The target is an RT0821/Lpp0805 family surface protein from Roseibium, possibly a single domain of it.

Target sequence: MQVGTDDLKTPTILTGSIPSAADEAYTDLSVEDRQSIAKNFDTLDKDLASGAGLDDLKLPWLNGISGNSGTISEINSTAFTQTGCLGFKTTANTISGIKLYSGTACRDITQKFAVTALTVSDA

Starting nanobody, numbered sequentially along the chain: QVQLVESGGGLVQAGGSLRLSCAASGFILDDDVFYWYRQAPGKEREWVAAIEWSSGLTEYADSVKGRFTISRDNAKNTVYLQMNSLKPEDTAVYYCYVYQDDAYWGQGTQVTVSA

Backbone model:
């Protein structure tokens, strides 16, 4: 729910809006966490065109600077040929607890993936 | 020239233990993540455990949590996989892996767990 305008203002929305699931995700997971996630997709380049086996694939990510970690799952390459992007889910073990996130990672001109969208899944 | 060499595989009875080693030569290691993968006959290769070299932070596949422990010895440039409470379903070729601008795989070491 987006608030902070005339019709949506309430006392419980002190700062003008309720944080979105994307805002929460970017608060939970740093740029370096997201880089650690994206590195995993660089290892998959031979399987991306076919999409075979990606749905059952599980890949860890670890960020020693933050101490955060998790497991990537449900990798979806359906749109990859057309967009250069993958869908995915990941757990994360952070100071905020254990949560599930949905995201998008896209290949840049250097052929390396970056996380381009991230949101907390199913609160 | 860089190289990963696994050792420590073998035949063991269910409930037994093995320790695998992965010697990493020629690498300059920092925040690199080392992985153990395994591949059973007729199955896809699957991730088992991972460790970030500098921090020692670890992750495990659900199928091995509480039974397997990944570790590293900085002075020996070696990653280990301690495998306890082994089951027949753990039978596979185990591979050491690191991604450092390119994928580097070891040759694999066979682990066979008899009923």
């Amino acid at each position: 729910m987006q608030v902070g305008t005339d019709d949506l203002k309430t006392p419980t929305i002190l700062t003008g809006s309720i944080p979105s699931a994307a805002d929460e995700a970017y608060t939970d997971l740093s740029v370096e966490d997201r880089q650690s996630i994206a590195k995993n997709f660089d290892t998959l380049d031979k399987d991306l065109a076919s999409g075979a086996g990606l749905d059952d694939l599980k890949l860890p990510w670890l960020n020693g600077i933050s101490g955060n970690s998790g497991t990537i799952s449900e990798i979806n390459s359906t749109a990859f040929t057309q967009t250069g992007c993958l869908g995915f889910k990941t757990t994360a073990n952070t100071i905020s607890g254990i949560k599930l996130y949905s995201g998008t990672a896209c290949r840049d001109i250097t052929q390396k993936f970056a996380v381009t969208a991230l949101t907390v899944s199913d609160a | 020239q860089v190289q990963l060499v696994e050792s420590g595989g073998g035949l063991v009875q269910a409930g037994g233990s093995l320790r695998l080693s992965c010697a990493a030569s020629g690498f300059i290691l920092d925040d690199d993540v080392f992985y153990w993968y395994r591949q059973a006959p007729g199955k896809e290769r699957e991730w088992v455990a991972a460790i970030e070299w500098s921090s020692g932070l670890t992750e495990y596949a659900d199928s091995v949590k509480g039974r397997f422990t990944i570790s590293r010895d900085n002075a020996k440039n070696t990653v280990y996989l301690q495998m306890n409470s082994l089951k027949p379903e753990d039978t596979a070729v185990y591979y050491c892996y690191v991604y450092q601008d390119d994928a580097y795989w070891g040759q694999g070491t066979q682990v066979t767990v008899s009923a």

All structures and effects here come from comparing computer predictions, and none has been measured.

## Mutant 1

Problem: I need a binder predicted to be at least as good as the incumbent, the best design so far. Does A50Y/E59V clear that bar?

Solution: No, it falls far short, and no reliable complex is predicted. In the binder's CDR2, Ala50 rests against target Pro60, while Glu59 hydrogen-bonds to target Ser69, Asn93 and the Gly70 backbone. Tyrosine may crowd the proline, and valine cannot make those bonds. Either could be responsible.

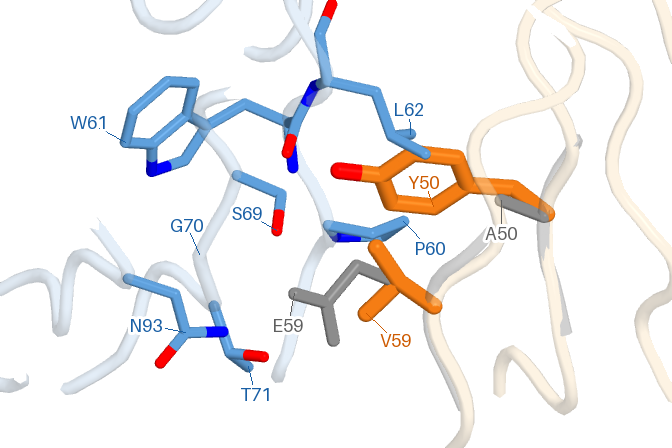
E59V and A50Y overlaid on the starting pose near target Pro60, Ser69 and Asn93, with old side chains gray, new ones orange and target residues blue. Throughout, dashed lines are the polar contacts of just the one model drawn; the text counts only contacts that most of the models share.

## Mutant 2

Problem: Classify the effect of D31S/E59Y/Y99I on predicted binding as increased, decreased or unchanged.

Solution: Greatly decreased, with no dependable pose. The binder's Asp31 in CDR1 only grazes target Lys39, but its Tyr99 in CDR3 lies against target Asp42 and Thr43. Isoleucine shortens that reach, and a ring at binder position 59 probably disrupts glutamate's hydrogen bonds. The three effects cannot be separated.

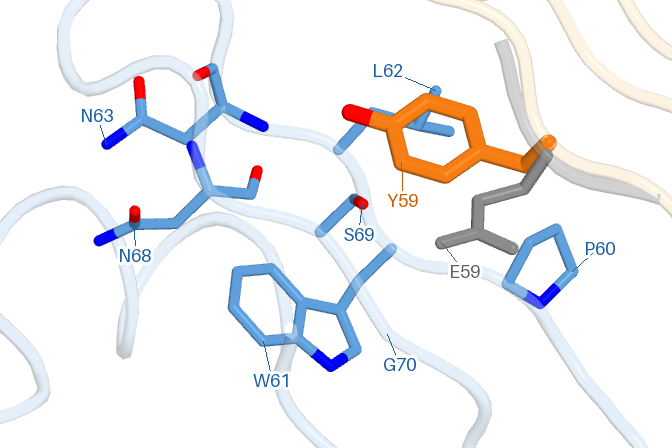
E59Y overlaid on the starting pose near target Leu62, Ser69 and Gly70.

## Mutant 3

Problem: Say we engineer D31Y/L57D into the binder. Is the prediction a gain, a loss or no real change in binding?

Solution: A large loss, and the model cannot place the binder reliably. Leu57 in CDR2 covers target Leu62, Asn63 and Gly67. Burying a charge against the target's leucine would be costly, although the bulky new binder Tyr31 may also contribute.

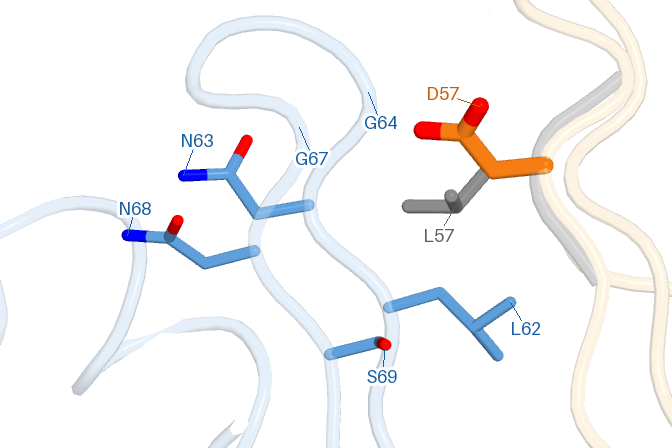
L57D overlaid on the starting pose near target Leu62, Asn63 and Gly67.

## Mutant 4

Problem: Is A50W predicted to harm or help the complex?

Solution: It is very harmful, leaving no credible docking. With just one mutation, the blame is clear. The binder's Ala50 meets target Pro60 with only a methyl group, which suggests there is no room for tryptophan's double ring.

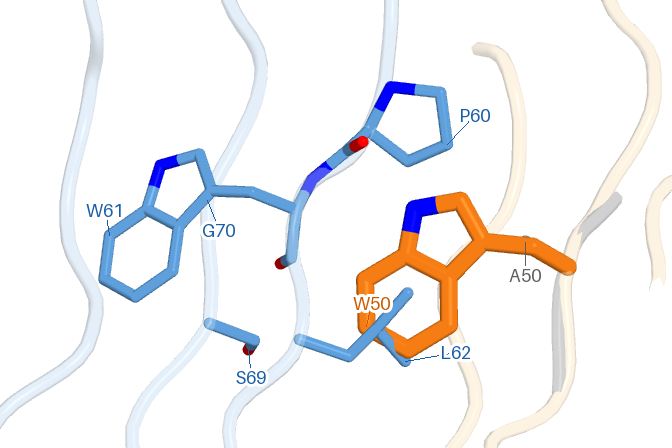
A50W overlaid on the starting pose near target Pro60 and Leu62.

## Mutant 5

Problem: After E59F/Y99H/D101S, is the binder expected to attach better than before?

Solution: No, far less well, and its position becomes uncertain. Phenylalanine removes the binder's hydrogen bonds from position 59 to target Ser69, Gly70 and Asn93, and histidine offers a smaller ring to target Asp42 and Thr43. The binder's Asp101 in CDR3 has no lasting contact to lose. The missing bonds are a plausible but unproven cause.

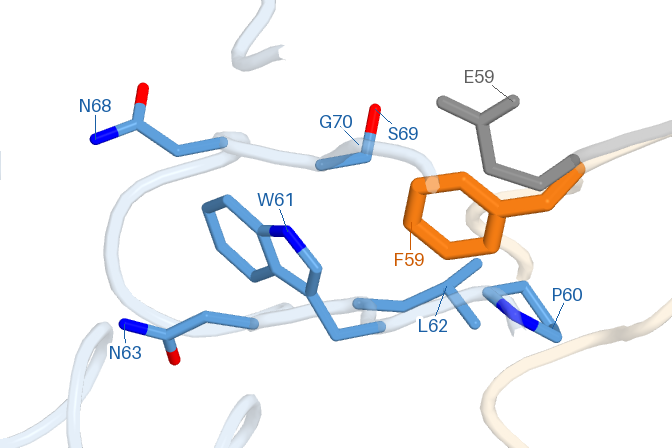
E59F overlaid on the starting pose near target Leu62, Ser69 and Gly70.

## Mutant 6

Problem: Does Y35H/T58N at least match the incumbent in predicted binding?

Solution: No, it falls well below, without a trustworthy pose. The binder's Tyr35 in CDR1 leans on target Pro60, while its Thr58 in CDR2 only brushes target Leu62. Aromatic rings pair well with proline, so the smaller, more polar histidine is the likelier culprit, though it is not tested alone.

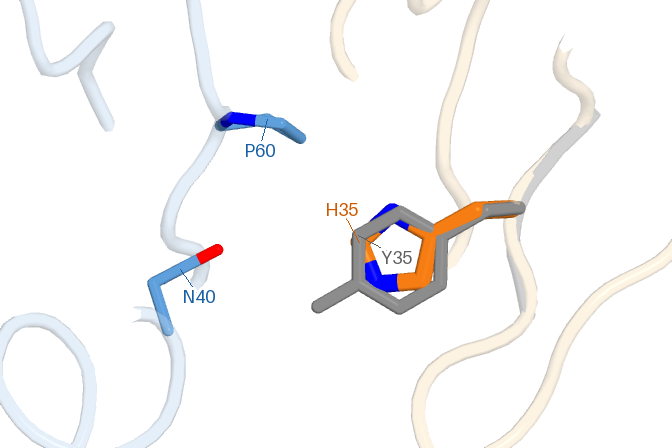
Y35H overlaid on the starting pose near target Asn40 and Pro60.

## Mutant 7

Problem: Does A50Y alone leave predicted binding increased, decreased or unchanged?

Solution: Sharply decreased, again with no reliable complex. Like tryptophan, tyrosine appears too large for the space between binder position 50 and target Pro60. This mutation is enough to account for mutant 1, which therefore says little about E59V.

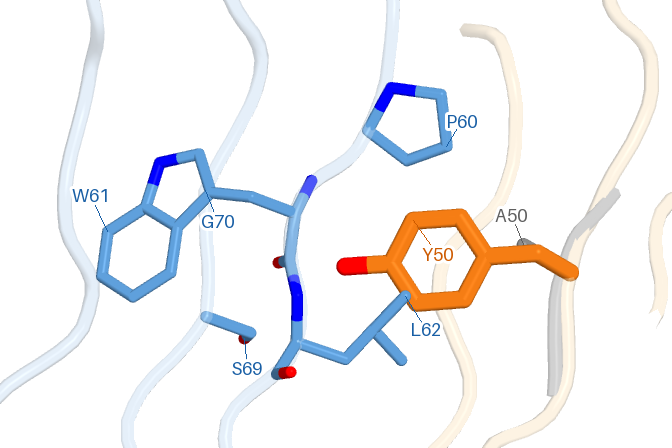
A50Y overlaid on the starting pose near target Pro60 and Leu62.

## Mutant 8

Problem: Suppose we introduce L29R/V33D/Y99L. Does the model predict a gain, a loss or no real change?

Solution: A gain, and this mutant becomes the incumbent. In the binder's CDR1, Asp33 keeps valine's contact with target Leu62 and adds a salt bridge to target Lys39. Binder Leu99 touches target Lys39 and Thr43, where tyrosine touched Asp42 and Thr43. Binder position 29 makes no steady contact before or after.

Nearby, binder Leu57 picks up target Ser69, and binder Ser55 loses target Gly64. The new charge pair is an attractive explanation, but the three mutations share the credit.

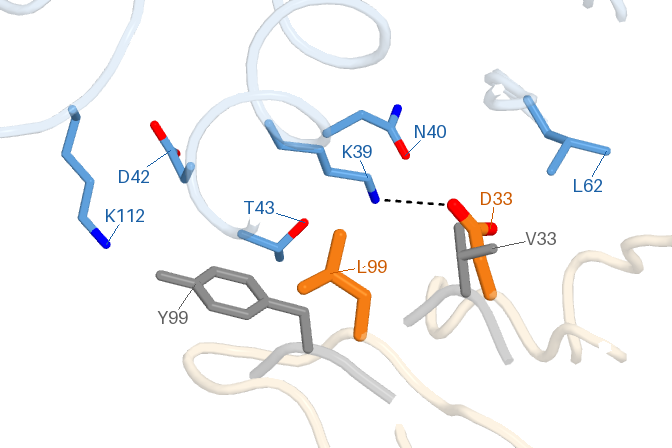
Y99L and V33D near target Lys39, Asp42, Thr43 and Leu62.

## Mutant 9

Problem: In the model, is E59R/L99I harmful or helpful to the complex?

Solution: Very harmful, and no convincing pose emerges. Arginine reverses the charge at binder position 59 and cannot accept hydrogen bonds from target Ser69, Gly70 and Asn93 as glutamate can. Isoleucine also moves the branch point of the binder side chain facing target Lys39 and Thr43, so the cause remains open.

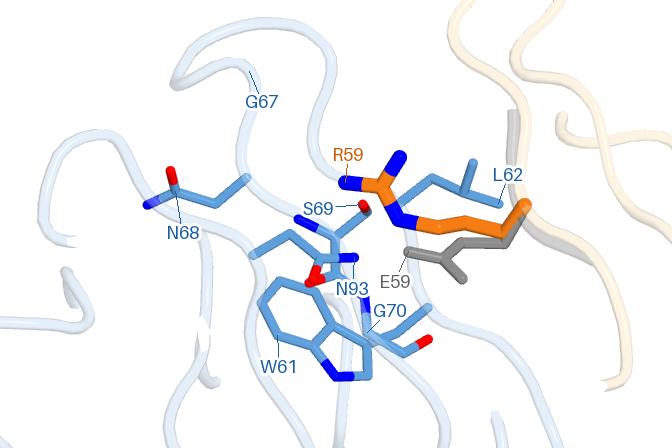
E59R overlaid on the incumbent's pose near target Ser69, Gly70 and Asn93.

## Mutant 10

Problem: Can you say whether D101R makes the binder attach better in the prediction?

Solution: It attaches less well. Neither aspartate nor arginine at binder position 101 holds a steady contact with the target, so the contacts do not explain the drop. A longer-range effect of reversing the charge is possible.

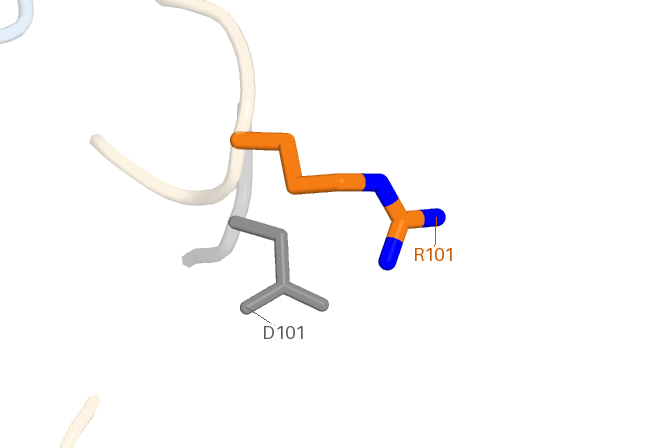
D101R, with no target residue close enough to draw.

## Mutant 11

Problem: The bar is the incumbent's predicted binding. Does Y35E/A50G/L99F clear it?

Solution: No, it misses widely and cannot be docked with confidence. In the incumbent, binder Tyr35 hydrogen-bonds to target Asn40 and joins binder Ala50 against target Pro60. Removing both ring and methyl probably leaves that proline poorly covered. Phenylalanine at binder position 99, facing target Lys39 and Thr43, cannot be judged separately.

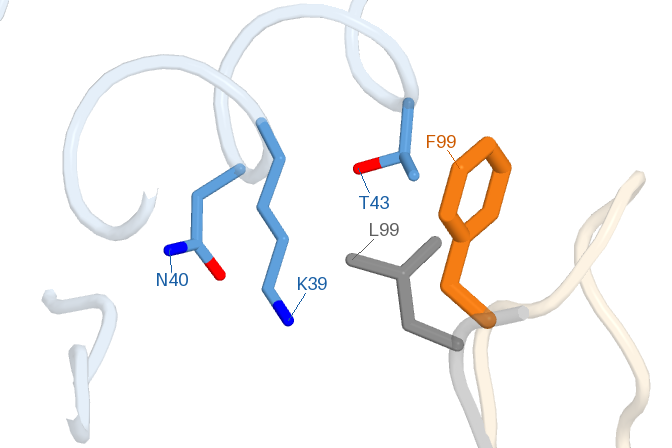
L99F overlaid on the incumbent's pose near target Lys39, Asn40 and Thr43.

## Mutant 12

Problem: Classify the computed effect of D33T on binding as increased, decreased or unchanged.

Solution: Decreased. The binder's Thr33 cannot form the salt bridge to target Lys39 and only skims target Leu62. Binder Glu59 also loses its hydrogen bond to target Asn93. Aspartate thus outperforms threonine here, probably because threonine preserves neither the charge pair nor the snug fit.

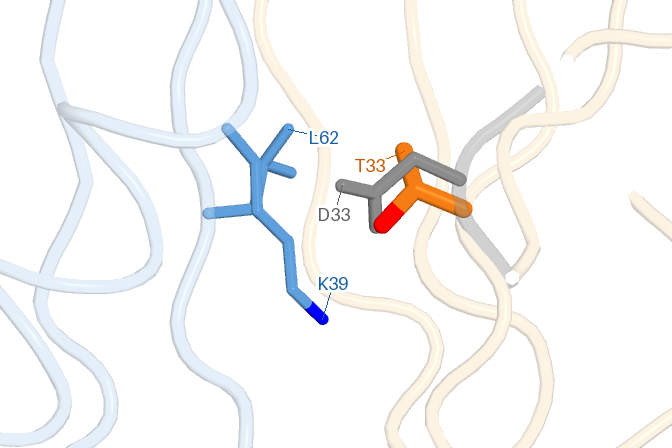
D33T near target Lys39 and Leu62.

## Mutant 13

Problem: Say we build E52N/L99Y into the binder. Is a gain, a loss or no real change expected?

Solution: A gain, giving a new incumbent. In the binder's CDR2, Asn52 gives up glutamate's hydrogen bond to the target Gly64 backbone and only grazes Leu62 and Gly64, while binder Ser55 regains contact with that glycine. The restored binder Tyr99 touches target Thr43, whereas leucine also reached Lys39. These contacts do not readily explain the improvement, and neither mutation can claim it alone.

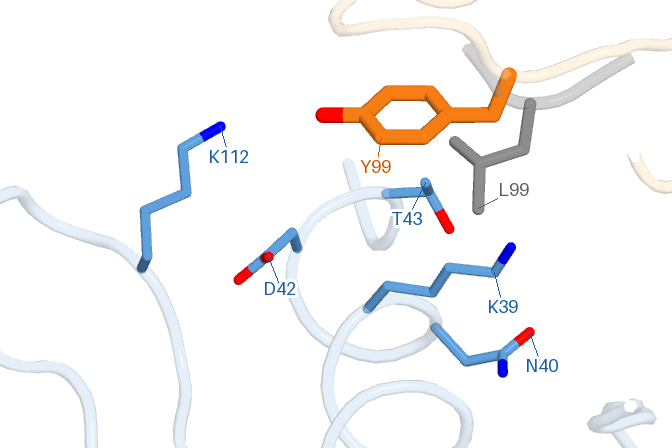
L99Y near target Lys39, Asp42 and Thr43.

## Mutant 14

Problem: Would Y35W/N52S/L57N be expected to help or harm the complex?

Solution: It harms it severely, and the pose becomes unreliable. Tryptophan enlarges the binder's ring against target Pro60, and polar asparagine replaces the leucine covering target Leu62, Gly67 and Ser69. Either seems likelier to matter than trimming the lightly engaged binder Asn52, but none is isolated.

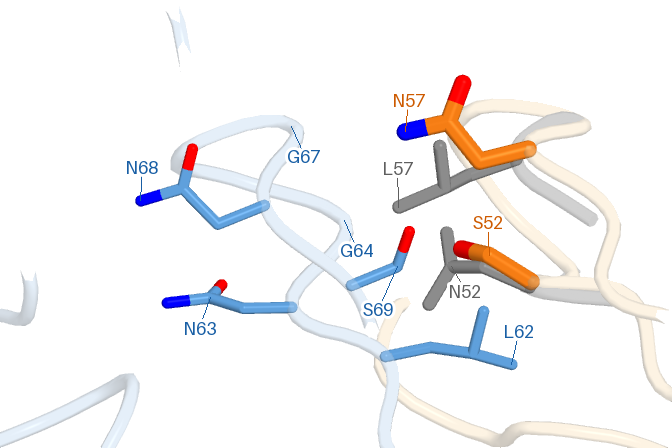
L57N and N52S overlaid on the incumbent's pose near target Leu62, Gly64 and Gly67.

## Mutant 15

Problem: After D33Y, does the modelled binder attach better than before?

Solution: No, much less well, with no dependable arrangement of the two chains. Tyrosine removes the salt bridge from binder position 33 to target Lys39 and puts a large ring beside target Leu62. Since the smaller threonine also loses the bridge but does less damage, crowding probably adds to the penalty.

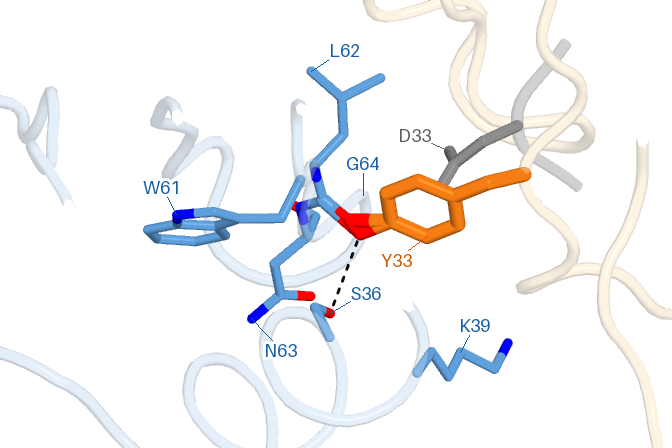
D33Y near target Lys39, Trp61 and Leu62.

## Mutant 16

Problem: I want predicted binding no worse than the incumbent's. Does D33I/N52D deliver?

Solution: Yes, it roughly matches it, and the incumbent stays. Binder Ile33 loses the bridge to target Lys39 but keeps the contact with Leu62. Binder Asp52, like asparagine, only brushes target Leu62 and Gly64, and binder Glu59 loses a hydrogen bond to target Thr71. The salt bridge is evidently dispensable here: hydrophobic contact may compensate, or the charge at position 52 may help.

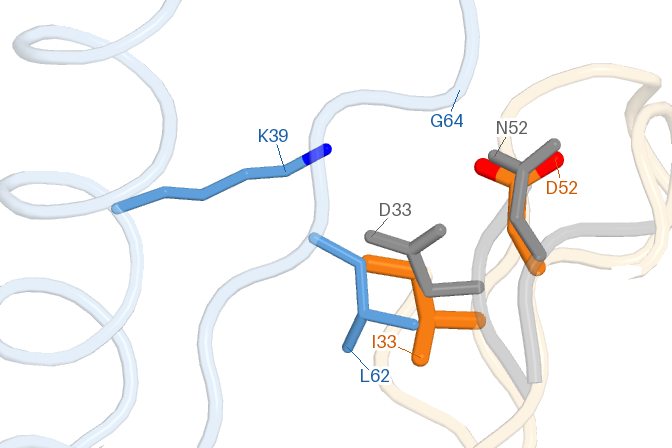
D33I and N52D near target Lys39, Leu62 and Gly64.

## Mutant 17

Problem: With A103S, is predicted binding increased, decreased or unchanged?

Solution: Increased, so this mutant takes over as incumbent. Binder position 103 in CDR3 has no steady target contact with either side chain. Elsewhere, binder Tyr35 gains a hydrogen bond to target Asn40, binder Tyr97 meets target Thr43, and binder Tyr99 reaches target Asp42. Serine may act indirectly, settling the loop against this target helix.

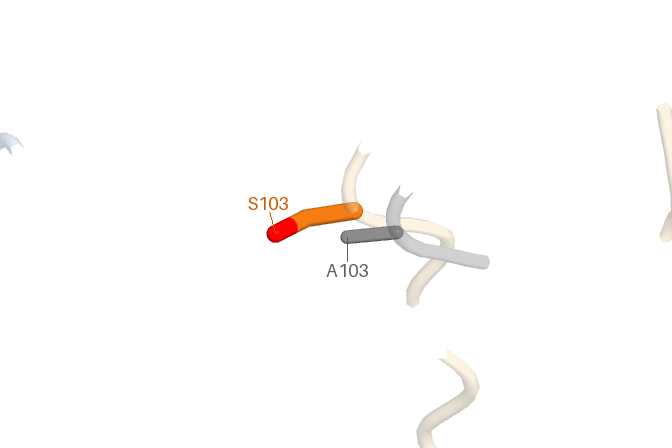
A103S, with no target residue close enough to draw.

## Mutant 18

Problem: If we engineer in D31V/L57Y, is the prediction a gain, a loss or no real change?

Solution: A heavy loss, with no well-defined complex. Tyrosine may be too bulky where binder Leu57 fits against target Leu62, Gly67 and Ser69. Valine also removes the charge of binder Asp31, at the fringe of target Lys39. As in mutant 3, the two positions change together and cannot be disentangled.

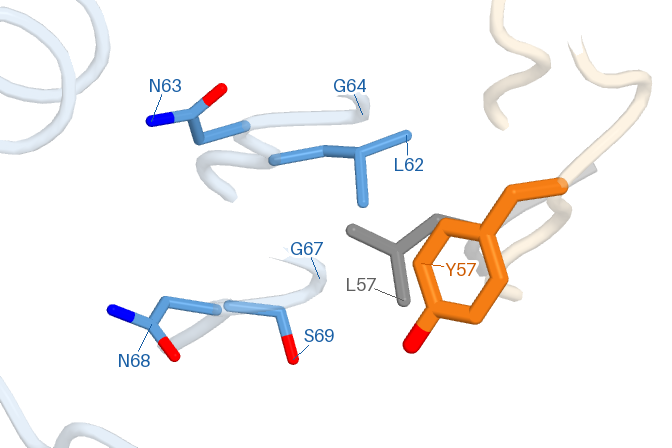
L57Y near target Leu62, Gly67 and Ser69.

## Mutant 19

Problem: Is Y97P harmful or helpful to the predicted complex?

Solution: Harmful. At the base of the binder's CDR3, proline loses tyrosine's contact with target Thr43. The incumbent's salt bridge from binder Asp101 to target Lys112 disappears too, suggesting that proline's constrained backbone shifts the loop.

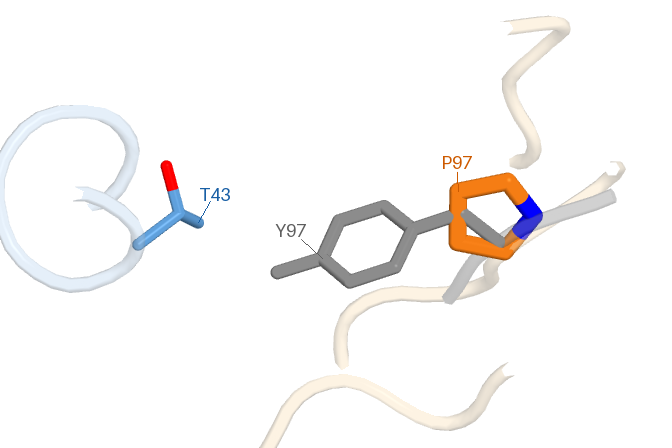
Y97P near target Thr43.

## What the predictions favor

The best design is mutant 17, which carries L29R/V33D/E52N/A103S, with Tyr99 restored. It is predicted to bind far better than the starting nanobody, and its interface is modelled with confidence.

Final sequence: QVQLVESGGGLVQAGGSLRLSCAASGFIRDDDDFYWYRQAPGKEREWVAAINWSSGLTEYADSVKGRFTISRDNAKNTVYLQMNSLKPEDTAVYYCYVYQDDSYWGQGTQVTVSA

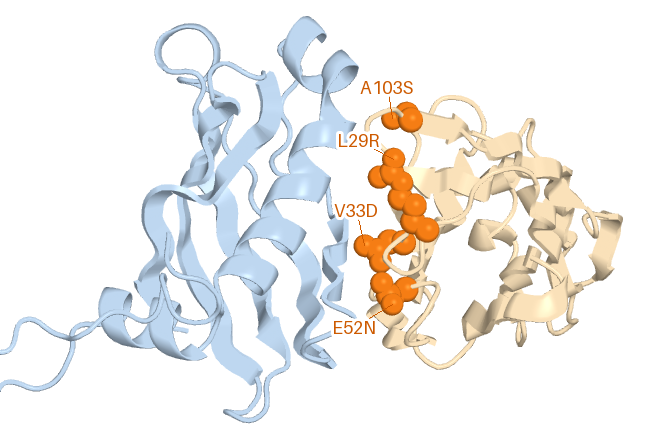
The final complex, with the target pale blue, the binder pale orange and side chains that differ from the start as orange spheres.

Around target Lys58 to Leu62, the predictions favor close, largely hydrophobic cover. The binder's framework Trp47 spans target Lys58, Leu59 and Pro60. Binder Tyr35 and a small Ala50 also meet that proline, with Tyr35 hydrogen-bonding to target Asn40.

Along target Leu62 to Gly70, they favor binder Ser55 against Gly64, Leu57 against Leu62, and Glu59 as a hydrogen-bond partner for Ser69, Gly70 and Asn93. Every mutant replacing binder Tyr35, Leu57 or Glu59 fares far worse, though each carries other mutations too.

On the target helix, they favor binder Asp33 opposite Lys39, with isoleucine a workable alternative when accompanied by Asp52. Binder Tyr97 and Tyr99 cover target Thr43, and leucine is tolerated at 99. Binder Asp101 pairs with target Lys112, and Ser103 appears to help indirectly.

The clearest things to avoid in the binder are large aromatic rings at 50 and 33, threonine at 33, proline at 97 and arginine at 101, each of which weakens predicted binding on its own.